# Fitting an antibody to the helical face of a fungal ABM domain

The binder, an antibody Fv, covers a mostly helical surface of an ABM domain-containing protein from Cutaneotrichosporon, where charged side chains surround small hydrophobic ones. Every structure and outcome here is a prediction, with no measured affinity behind it.

Target sequence: MSFYVIASMRAVSAQAADELAVLFTACREHAEKHEPGTLQYQPVRDMQDPLKFKVFEQYAGPEAVAAHTKTDVYRALGRAGKTLFEGGSKGITIERFQAVDAKGKL

Starting design: VH: QVQLVESGGGVVQPGRSLRLSCAASGFTGDENEWHWVRQAPGKGLEWVAIIDDDIDDKYYADSVKGRFTISRDNSKNTLHLQMNSLRAEDTAIYYCARLDFIALPGKGNKINEVWGQGTTVTVSS VL: QSVLTQPPSVSEAPRQRVTISCSGSSSNIGVNNVNWYQQFPGKAPKLLIYYNNKRPSGVSDRFSGSKSGTSASLAISGLQSEDEAYYYCAALDISSALDVFGGGTKLTVL

The predicted pose of the binder on its target:
């Protein structure tokens, strides 16, 4: 069963946002090439506030989420984020979703 | 003021084990990354292992993976490095460090940098 | 053989300026910030520059850092004899999720 995740965070500065964009691009490229269970990994910037980021994520299931979080690129993002994100790890909002089917079942 | 004191170094034969400890004093309240960094005689610095408080994850140099284990005891504010299957190339001064670059909203970073004085490990037959 | 490459040594006369280079890759300096450490013989390292070009409190403005592409540079102006030390660049490497040091540069003040 697919899991959807929206991660939200804010860069501490314009320079941090530019560095974060490069790092997020590396994470997306790794997911596309090496993470078959990561069905979507799309970092985005807010069109009005360039410091605001979201990452739209889709996983094949719980095993795919576990595999993604064990990658060196993911773990490096977590460490780098301490200097790039407002509030570090506590400044990240994670929302988790399941697909809505035709009958509204989970 | 925060201080770090390493202990547990010594002279051991190849293939043996050694456990390093790093005690923090001065009672910091902040979460930190804890680091082991080593320096072989006449050589440069090398990161050995890192433990991250926020992620509860551990990172190791390829040269020590499977042989060394980093761990923390938060109740005693201590860091450990269990070193198994020691080799001659593990001979070094081992430093513990707390290195943390915390982002502050709308401002720069808060820097927490503390190093111990090091403890010497010699692996020889 | 360090992941980050530094010249083994540099030297320059007092009051002059010296630069120390650090060459990395797209997996480290290219995507992450660079720190610099100073180390005197028999002492632990000390943070000199963080986040590419920022100085911790108490570090002289004679020290400056920069980053371009996959390379970084430390500049020291107004050289003094007390600047004789080893200097190490460092960055997080995303291929290992561990920080790496450069090989270190010995600065000699002539």
């Amino acid at each position: 069963m697919s899991f959807y995740v929206i991660a939200s965070m804010r860069a501490v500065s314009a320079q941090a946002a530019d560095e974060l964009a490069v790092l997020f691009t590396a994470c997306r490229e790794h997911a596309e090439k090496h993470e078959p269970g990561t069905l979507q990994y799309q970092p985005v910037r807010d069109m009005q506030d360039p410091l605001k980021f979201k990452v739209f994520e889709q996983y094949a299931g719980p095993e795919a989420v576990a595999a993604h979080t064990k990658t060196d690129v993911y773990r490096a993002l977590g460490r780098a984020g301490k200097t790039l994100f407002e509030g570090g790890s506590k400044g990240i909002t994670i929302e988790r979703f399941q697909a809505v089917d035709a009958k509204g079942k989970l | 003021q925060v201080q770090l004191v390493e202990s547990g170094g010594g002279v051991v034969q190849p293939g043996r084990s050694l456990r390093l400890s790093c005690a923090a004093s001065g009672f910091t309240g902040d979460e930190n990354e804890w680091h082991w960094v080593r320096q072989a005689p006449g050589k440069g610095l090398e990161w050995v292992a890192i433990i991250d408080d926020d992620i509860d994850d551990k990172y190791y140099a390829d040269s020590v993976k499977g042989r060394f284990t980093i761990s923390r005891d938060n109740s005693k504010n201590t860091l450990h490095l269990q070193m198994n299957s020691l080799r001659a190339e593990d001979t070094a001064i081992y430093y513990c460090a707390r290195l943390d670059f915390i982002a502050l909203p709308g401002k720069g970073n808060k820097i927490n940098e503390v190093w111990g004085q090091g403890t010497t490990v010699t692996v020889s037959s | 053989q360090s992941v980050l490459t530094q010249p083994p040594s540099v030297s320059e006369a007092p009051r002059q300026r010296v630069t120390i280079s650090c060459s990395g890759s797209s997996s480290n300096i290219g995507v992450n910030n660079v720190n610099w450490y100073q180390q005197f013989p028999g002492k632990a390292p000390k943070l000199l520059i963080y986040y590419n070009n920022k100085r911790p409190s108490g570090v002289s403005d004679r020290f400056s850092g920069s980053k371009s592409g996959t390379s970084a540079s430390l500049a020291i102006s107004g050289l003094q004899s007390e600047d004789e030390a080893y200097y190490y660049c460092a960055a997080l490497d995303i291929s290992s999720a561990l920080d790496v040091f450069g090989g270190g540069t010995k600065l000699t003040v002539l």

Numbering runs sequentially along each chain, rather than by an antibody scheme. Binder residues are marked heavy or light, and all others belong to the target.

At the start, acidic heavy-chain residues pair with Arg75, Arg79 and Lys82. The light chain rests against Val22, Ala76, Ala80 and Leu84 and hydrogen-bonds to Glu19 and Thr83. Each step is made from, and compared with, the best design so far.

## Step 1

Problem: What does heavy N32Y + heavy W34M + light V31A do to the starting design?

Solution: Computed binding goes up, and all three swaps are kept. Light Val31 in CDR-L1 touches Val22, whereas the smaller alanine meets both Val22 and Leu23, perhaps by letting the loop sit closer. Neither heavy position has a steady contact before or after. Light Asn52 also gains a hydrogen bond to Gln15. No single swap can take the credit.

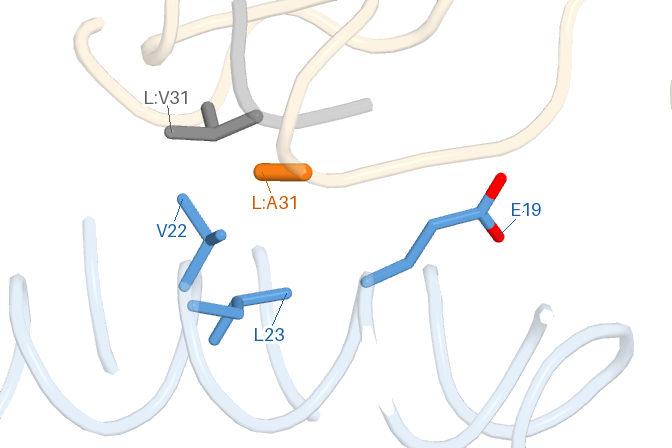
Light V31A beside Glu19, Val22 and Leu23, with the old side chain gray, the new one orange and target residues blue. These views use one predicted model apiece and draw its polar contacts as dashes; the text follows the consensus of the predictions, so the two can differ.

## Step 2

Problem: How does heavy I50T + light L92Q fare?

Solution: It is a far poorer predicted binder, with no reliable pose. Before the swaps, heavy Ile50 in CDR-H2 lies against Arg79, and light Leu92 in CDR-L3 covers Ala76, Arg79 and Ala80. Polar replacements plausibly suit the alanines and the arginine's hydrocarbon stem less well.

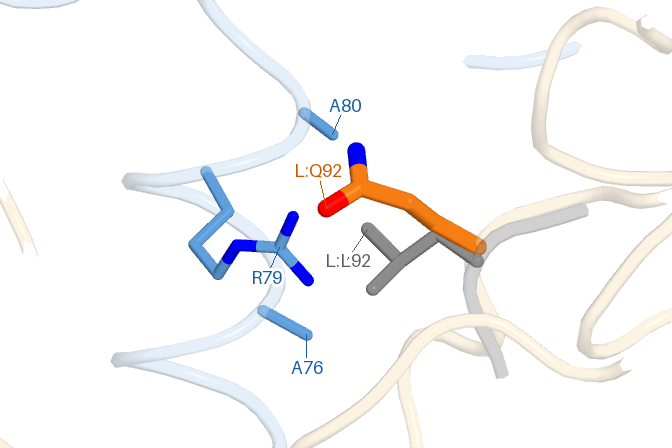
Light L92Q, laid onto the earlier design's pose, with Ala76, Arg79 and Ala80.

## Step 3

Problem: What follows from heavy E33W + light A31R?

Solution: Computed binding drops sharply, and the complex cannot be placed with confidence. Tryptophan cannot make the salt bridge that heavy Glu33 in CDR-H1 forms with Arg79. Arginine brings bulk and charge to where light Ala31 meets Val22 and Leu23. Either could be responsible.

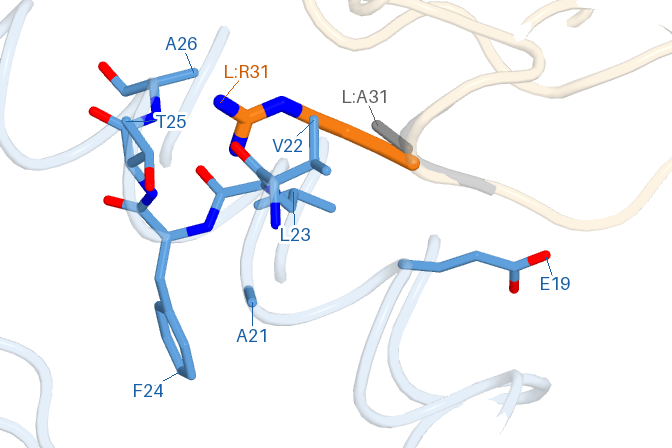
Light A31R, overlaid on the earlier design's pose, near Glu19, Val22, Leu23 and Ala26.

## Step 4

Problem: What is the effect of heavy F101Y + light N33I?

Solution: The pair is predicted to be deleterious. In CDR-H3, heavy Tyr101 sits more firmly on Thr83 than phenylalanine does. Light Ile33, however, cannot keep asparagine's hydrogen bond to Thr83 and only grazes its surroundings. Contacts from light Ala31 to Leu23 and light Asn52 to Gln15 also go, so the added packing may not cover the losses.

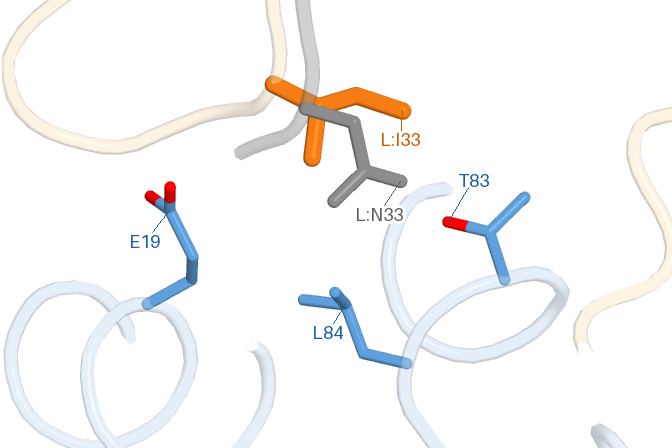
Light N33I with Glu19, Thr83 and Leu84.

## Step 5

Problem: How does light A31V + light N33G compare?

Solution: It underperforms heavily in silico. Light Val31 touches Val22 and Leu23 just as alanine does. Light Gly33 gives up the Thr83 hydrogen bond and merely brushes Glu19. Light Tyr51 gains a bond to Glu19 while light Asn52 loses its bond to Gln15. These exchanges do not readily explain so large a fall.

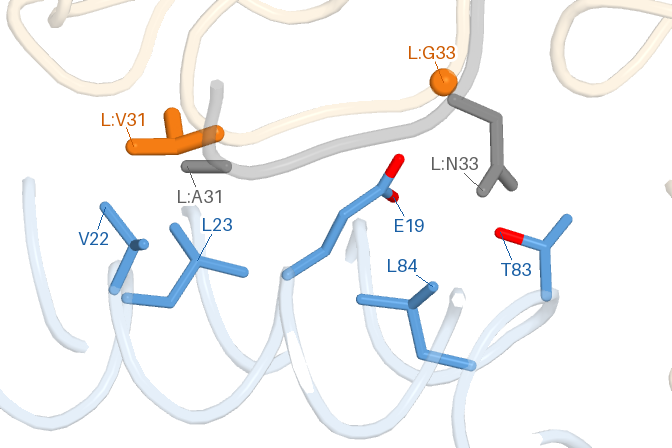
Light A31V + light N33G among Glu19, Val22, Leu23, Thr83 and Leu84.

## Step 6

Problem: What happens with light A31I + light L92I?

Solution: This is expected to be a much weaker binder. Light Ile31 retains alanine's partners, but light Ile92 keeps only Arg79, losing Ala76 and Ala80. Isoleucine branches nearer the backbone than leucine, so shape may matter here as well as hydrophobicity. Light Asn52 also loses its bonds to Gln15 and Glu19.

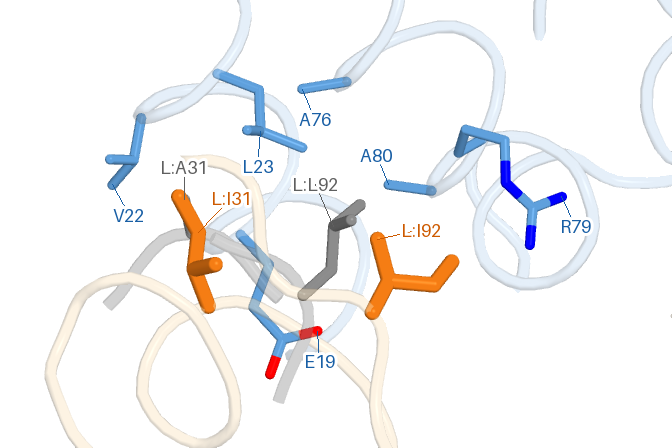
Light A31I + light L92I with Val22, Leu23, Ala76, Arg79 and Ala80.

## Step 7

Problem: What does heavy N112E + light N33G do?

Solution: It outperforms the best design so far in silico, and both swaps carry forward. Heavy position 112 in CDR-H3 has no steady contact either way. Light Gly33 again surrenders the Thr83 bond, but now neighboring light Asn32 bonds to Thr83 and rests on Ala80, possibly helped by glycine's flexibility. Heavy Phe101 and heavy Asn109 engage Lys82 as other contacts to it fade. The same glycine appears in step 5, so its accompanying swap seems to matter.

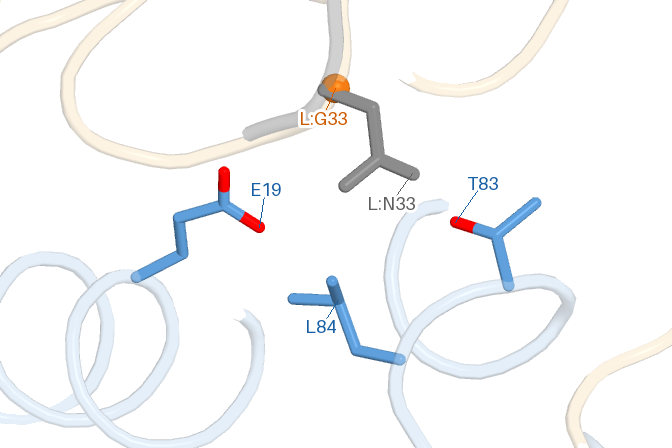
Light N33G beside Glu19, Thr83 and Leu84.

## Step 8

Problem: How does heavy I111A + light N32L turn out?

Solution: Computed binding goes down. Heavy Ala111 loses isoleucine's faint touch on Thr83. Light Leu32 keeps Ala80 and adds Glu19 and Leu23, but cannot hydrogen-bond to Thr83. The pose shifts, and heavy Phe101 and heavy Asn109 leave Lys82, suggesting that the new packing costs fit elsewhere.

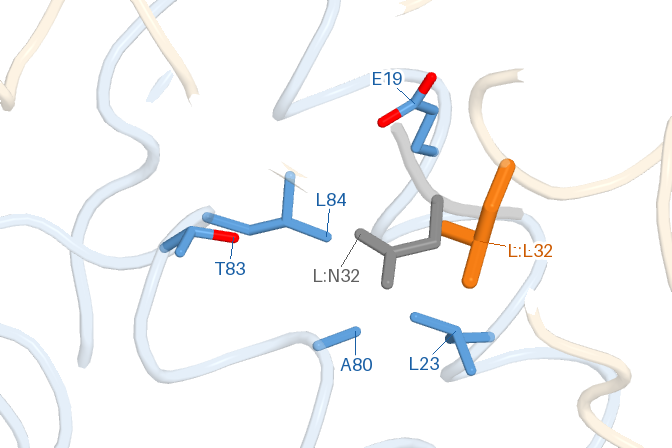
Light N32L with Glu19, Leu23, Ala80, Thr83 and Leu84.

## Step 9

Problem: What results from light A31N + light Y51F?

Solution: The pair is predicted to be strongly deleterious. Light Asn31 still touches Val22, though with a polar side chain. In CDR-L2, light Phe51 keeps the ring against Glu19 and Leu84 but lacks tyrosine's hydroxyl, and the bonds to Glu19 and the Ala16 backbone vanish. This plausibly contributes, as may light Asn32 leaving Ala80 and Thr83.

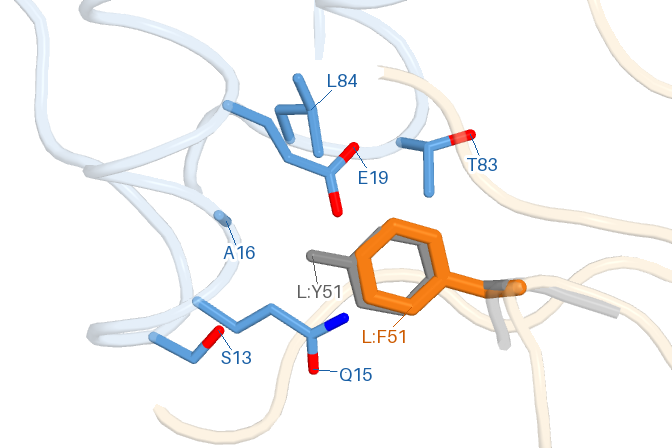
Light Y51F near Gln15, Ala16, Glu19 and Leu84.

## Step 10

Problem: Where does light S96T + light L98Y leave the design?

Solution: It becomes a much poorer predicted binder. Before and after, these CDR-L3 positions only skim Asp72 and Arg79, respectively. The losses appear in CDR-L1, where light Ala31 leaves Val22 and light Asn32 leaves Ala80 and Thr83. The larger side chains may disturb the neighboring loop.

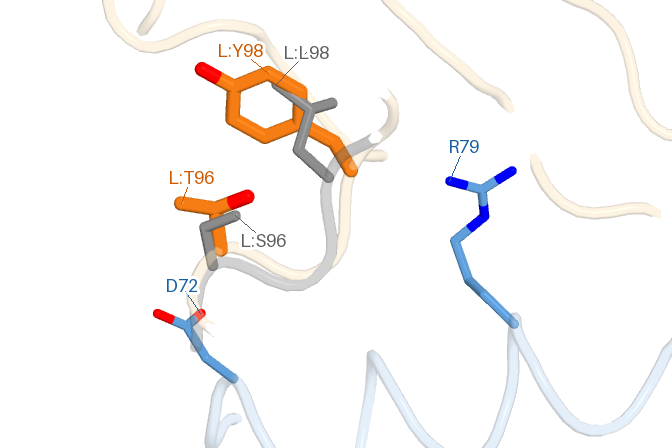
Light S96T + light L98Y with Asp72 and Arg79.

## Step 11

Problem: What comes of heavy D57N + light N32L + light S96T?

Solution: The variant underperforms in silico. Neutral heavy Asn57 in CDR-H2 loses aspartate's salt bridge to Arg75. Light Leu32 trades Ala80 and Thr83 for Glu19, while light Thr96 still just grazes Asp72. As in step 8, the pose moves and two Lys82 contacts go, which hints at the shared leucine.

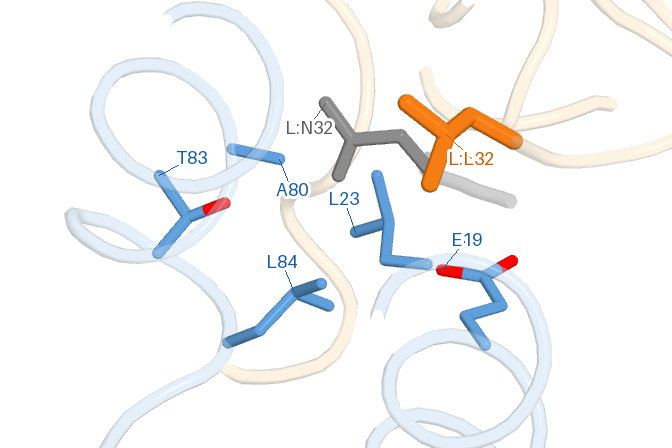
Light N32L shown with Glu19, Leu23, Ala80, Thr83 and Leu84.

## Step 12

Problem: How does heavy I50L + heavy G108A perform?

Solution: Computed binding falls steeply. Heavy Leu50 lies more fully against Arg79 than isoleucine does at this stage, while heavy Ala108 loses glycine's glancing contact with Val12 and Thr83. Adjacent heavy Asn109 loses its bond to the Lys82 backbone, and light Asn32 disengages. The added methyl may alter CDR-H3, though neither swap is tested alone.

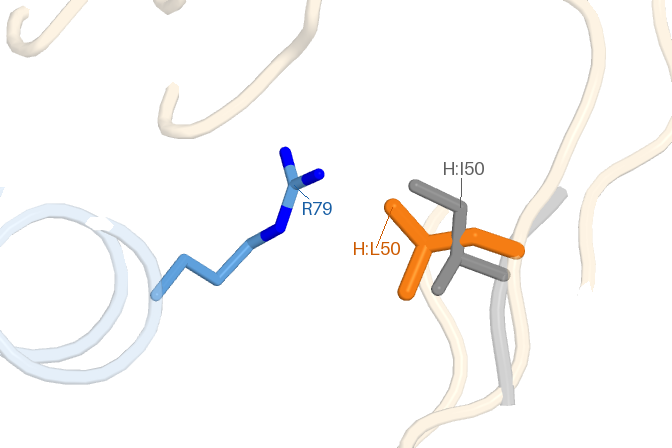
Heavy I50L beside Arg79.

## Step 13

Problem: What does heavy G108T + light N52L change?

Solution: A weaker binder is expected. Heavy Thr108 settles against Val12, which glycine only skims. Light Leu52 in CDR-L2 forfeits asparagine's hydrogen bonds to Gln15 and Glu19 and finds no steady partner, suggesting that this polar edge suits leucine poorly. Light Asn32 again loses Ala80 and Thr83.

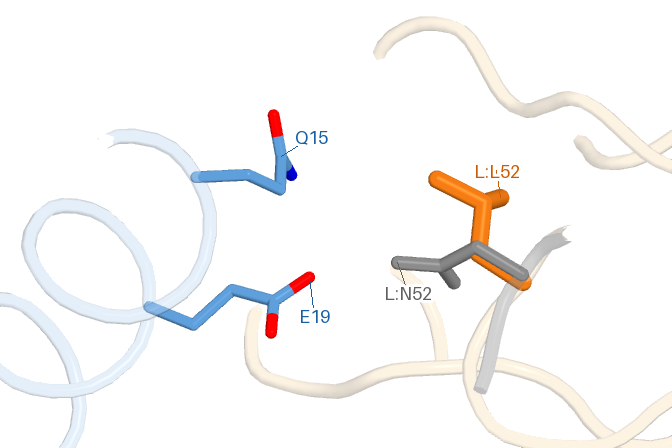
Light N52L with Gln15 and Glu19.

## Step 14

Problem: What is the outcome of heavy D57E + light Y51F + light L92Y?

Solution: It underperforms by a wide margin in silico, leaving no trustworthy pose. Glutamate lengthens the heavy-chain acid that pairs with Arg75, and light Phe51 lacks the hydroxyl that serves Ala16 and Glu19. Light Tyr92 may be too bulky for leucine's place over Ala76 and Ala80. These effects cannot be separated.

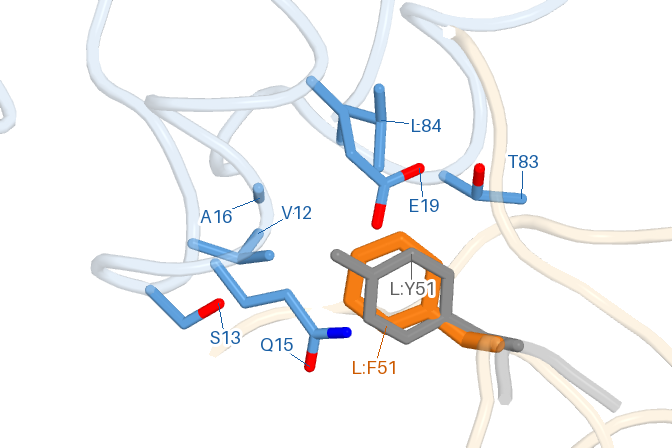
Light Y51F with Gln15, Ala16, Glu19, Thr83 and Leu84.

## Step 15

Problem: How does heavy Y32N + heavy I55G compare?

Solution: It is a better predicted binder and becomes the best design so far. The restored heavy Asn32 just brushes Lys82, where tyrosine has no steady contact. Heavy position 55 in CDR-H2 has none before or after. The gains are indirect: heavy Glu31 hydrogen-bonds to Ser89, and heavy Glu33 lies along Lys82, perhaps because smaller side chains let the loops settle. Heavy Asp53 and heavy Asp57 lose their salt bridges and light Asn32 its Thr83 bond, so these appear dispensable here.

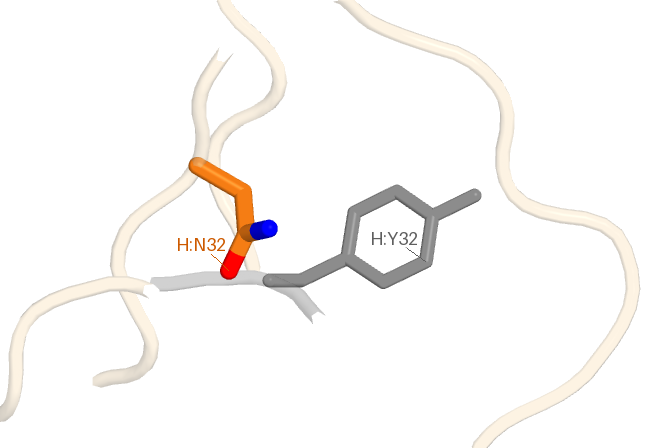
Heavy Y32N, with no target residue near enough to be drawn.

## Step 16

Problem: What follows from heavy E33V + light G33N + light A97S?

Solution: The set is predicted to be severely deleterious, and no dependable pose emerges. Heavy Val33 cannot form glutamate's salt bridges to Arg79 and Lys82, a likely cost. Light Asn33 returns a side chain near Glu19. Light Ser97 adds a hydroxyl where alanine nestles against Asp72, Arg75 and Ala76.

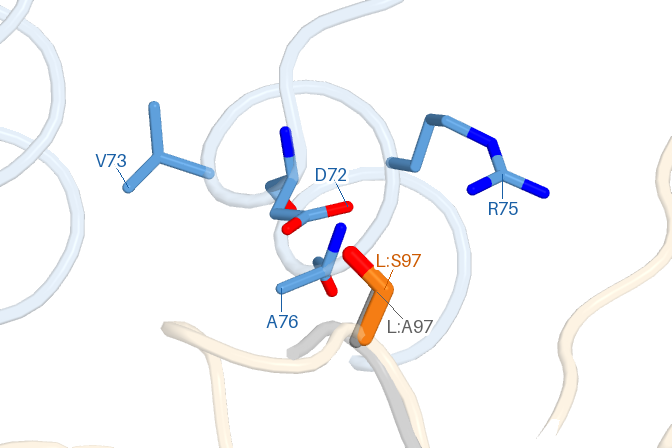
Light A97S, placed on the earlier design's pose, with Asp72, Val73, Arg75 and Ala76.

## Step 17

Problem: What does heavy N32L + heavy G108E + light L92Q do?

Solution: Computed binding goes far down. Heavy Leu32 grazes Lys82 as asparagine does, and heavy Glu108 gains Val12 packing and a bond to Ser13. Light Gln92 bonds to the Ala76 backbone but leaves Arg79 and Ala80, while heavy Glu33 stops packing along Lys82. The new hydrogen bonds apparently do not replace the lost packing.

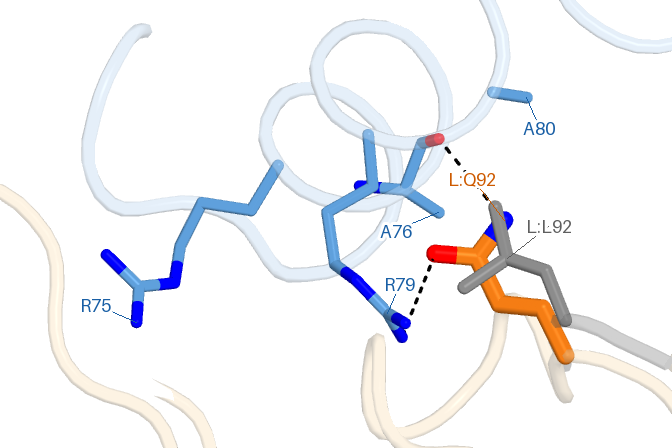
Light L92Q with Arg75, Ala76, Arg79 and Ala80.

## The resulting design

The best design overall comes from step 15. It carries heavy W34M + heavy I55G + heavy N112E + light V31A + light N33G, and it is expected to be a much stronger binder than the start, with a confidently modelled interface.

Final design: VH: QVQLVESGGGVVQPGRSLRLSCAASGFTGDENEMHWVRQAPGKGLEWVAIIDDDGDDKYYADSVKGRFTISRDNSKNTLHLQMNSLRAEDTAIYYCARLDFIALPGKGNKIEEVWGQGTTVTVSS VL: QSVLTQPPSVSEAPRQRVTISCSGSSSNIGANGVNWYQQFPGKAPKLLIYYNNKRPSGVSDRFSGSKSGTSASLAISGLQSEDEAYYYCAALDISSALDVFGGGTKLTVL

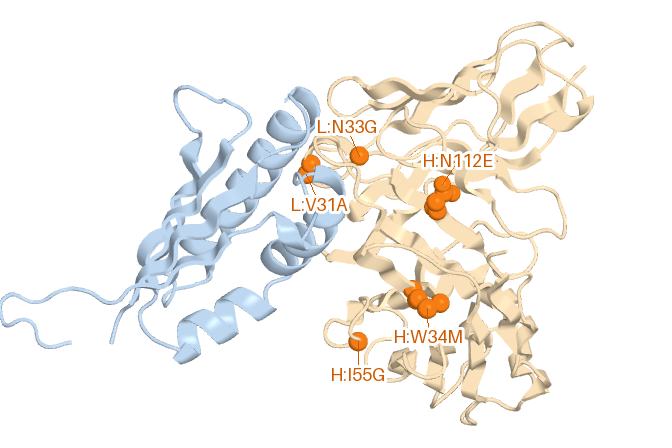
The whole final complex, with the target pale blue, the binder pale orange and side chains that differ from the start as orange spheres.

## What this target wants

Because swaps always come in groups, preferences at single positions are inferences. Around Arg79 and Lys82, the predictions favor acids: heavy Glu33 pairs with both, and light Asp99 with Arg79. Heavy Ile50, heavy Tyr59 and heavy Phe101 add packing along these long side chains, while heavy Glu31 and heavy Asn109 bond to Ser89 and the Lys82 backbone.

Over Ala76 and Ala80, they favor well-fitted hydrophobic residues, namely light Leu92, light Ile94 and light Ala97. At Gln15 and Glu19, they favor the hydrogen-bonding side chains of light Tyr51 and light Asn52, with light Lys67 from the framework pairing with Glu19. Light Ala31 suits Val22, and light Asn32 rests on Ala80.

The predictions disfavor removing the charge at heavy position 33, replacing light Leu92, stripping the polar groups from light positions 51 and 52, and enlarging light Ala31 or heavy Gly108. Each improvement includes a smaller side chain and new contacts made by unedited residues, so they favor leaving the loops room over adding bulk for one more contact.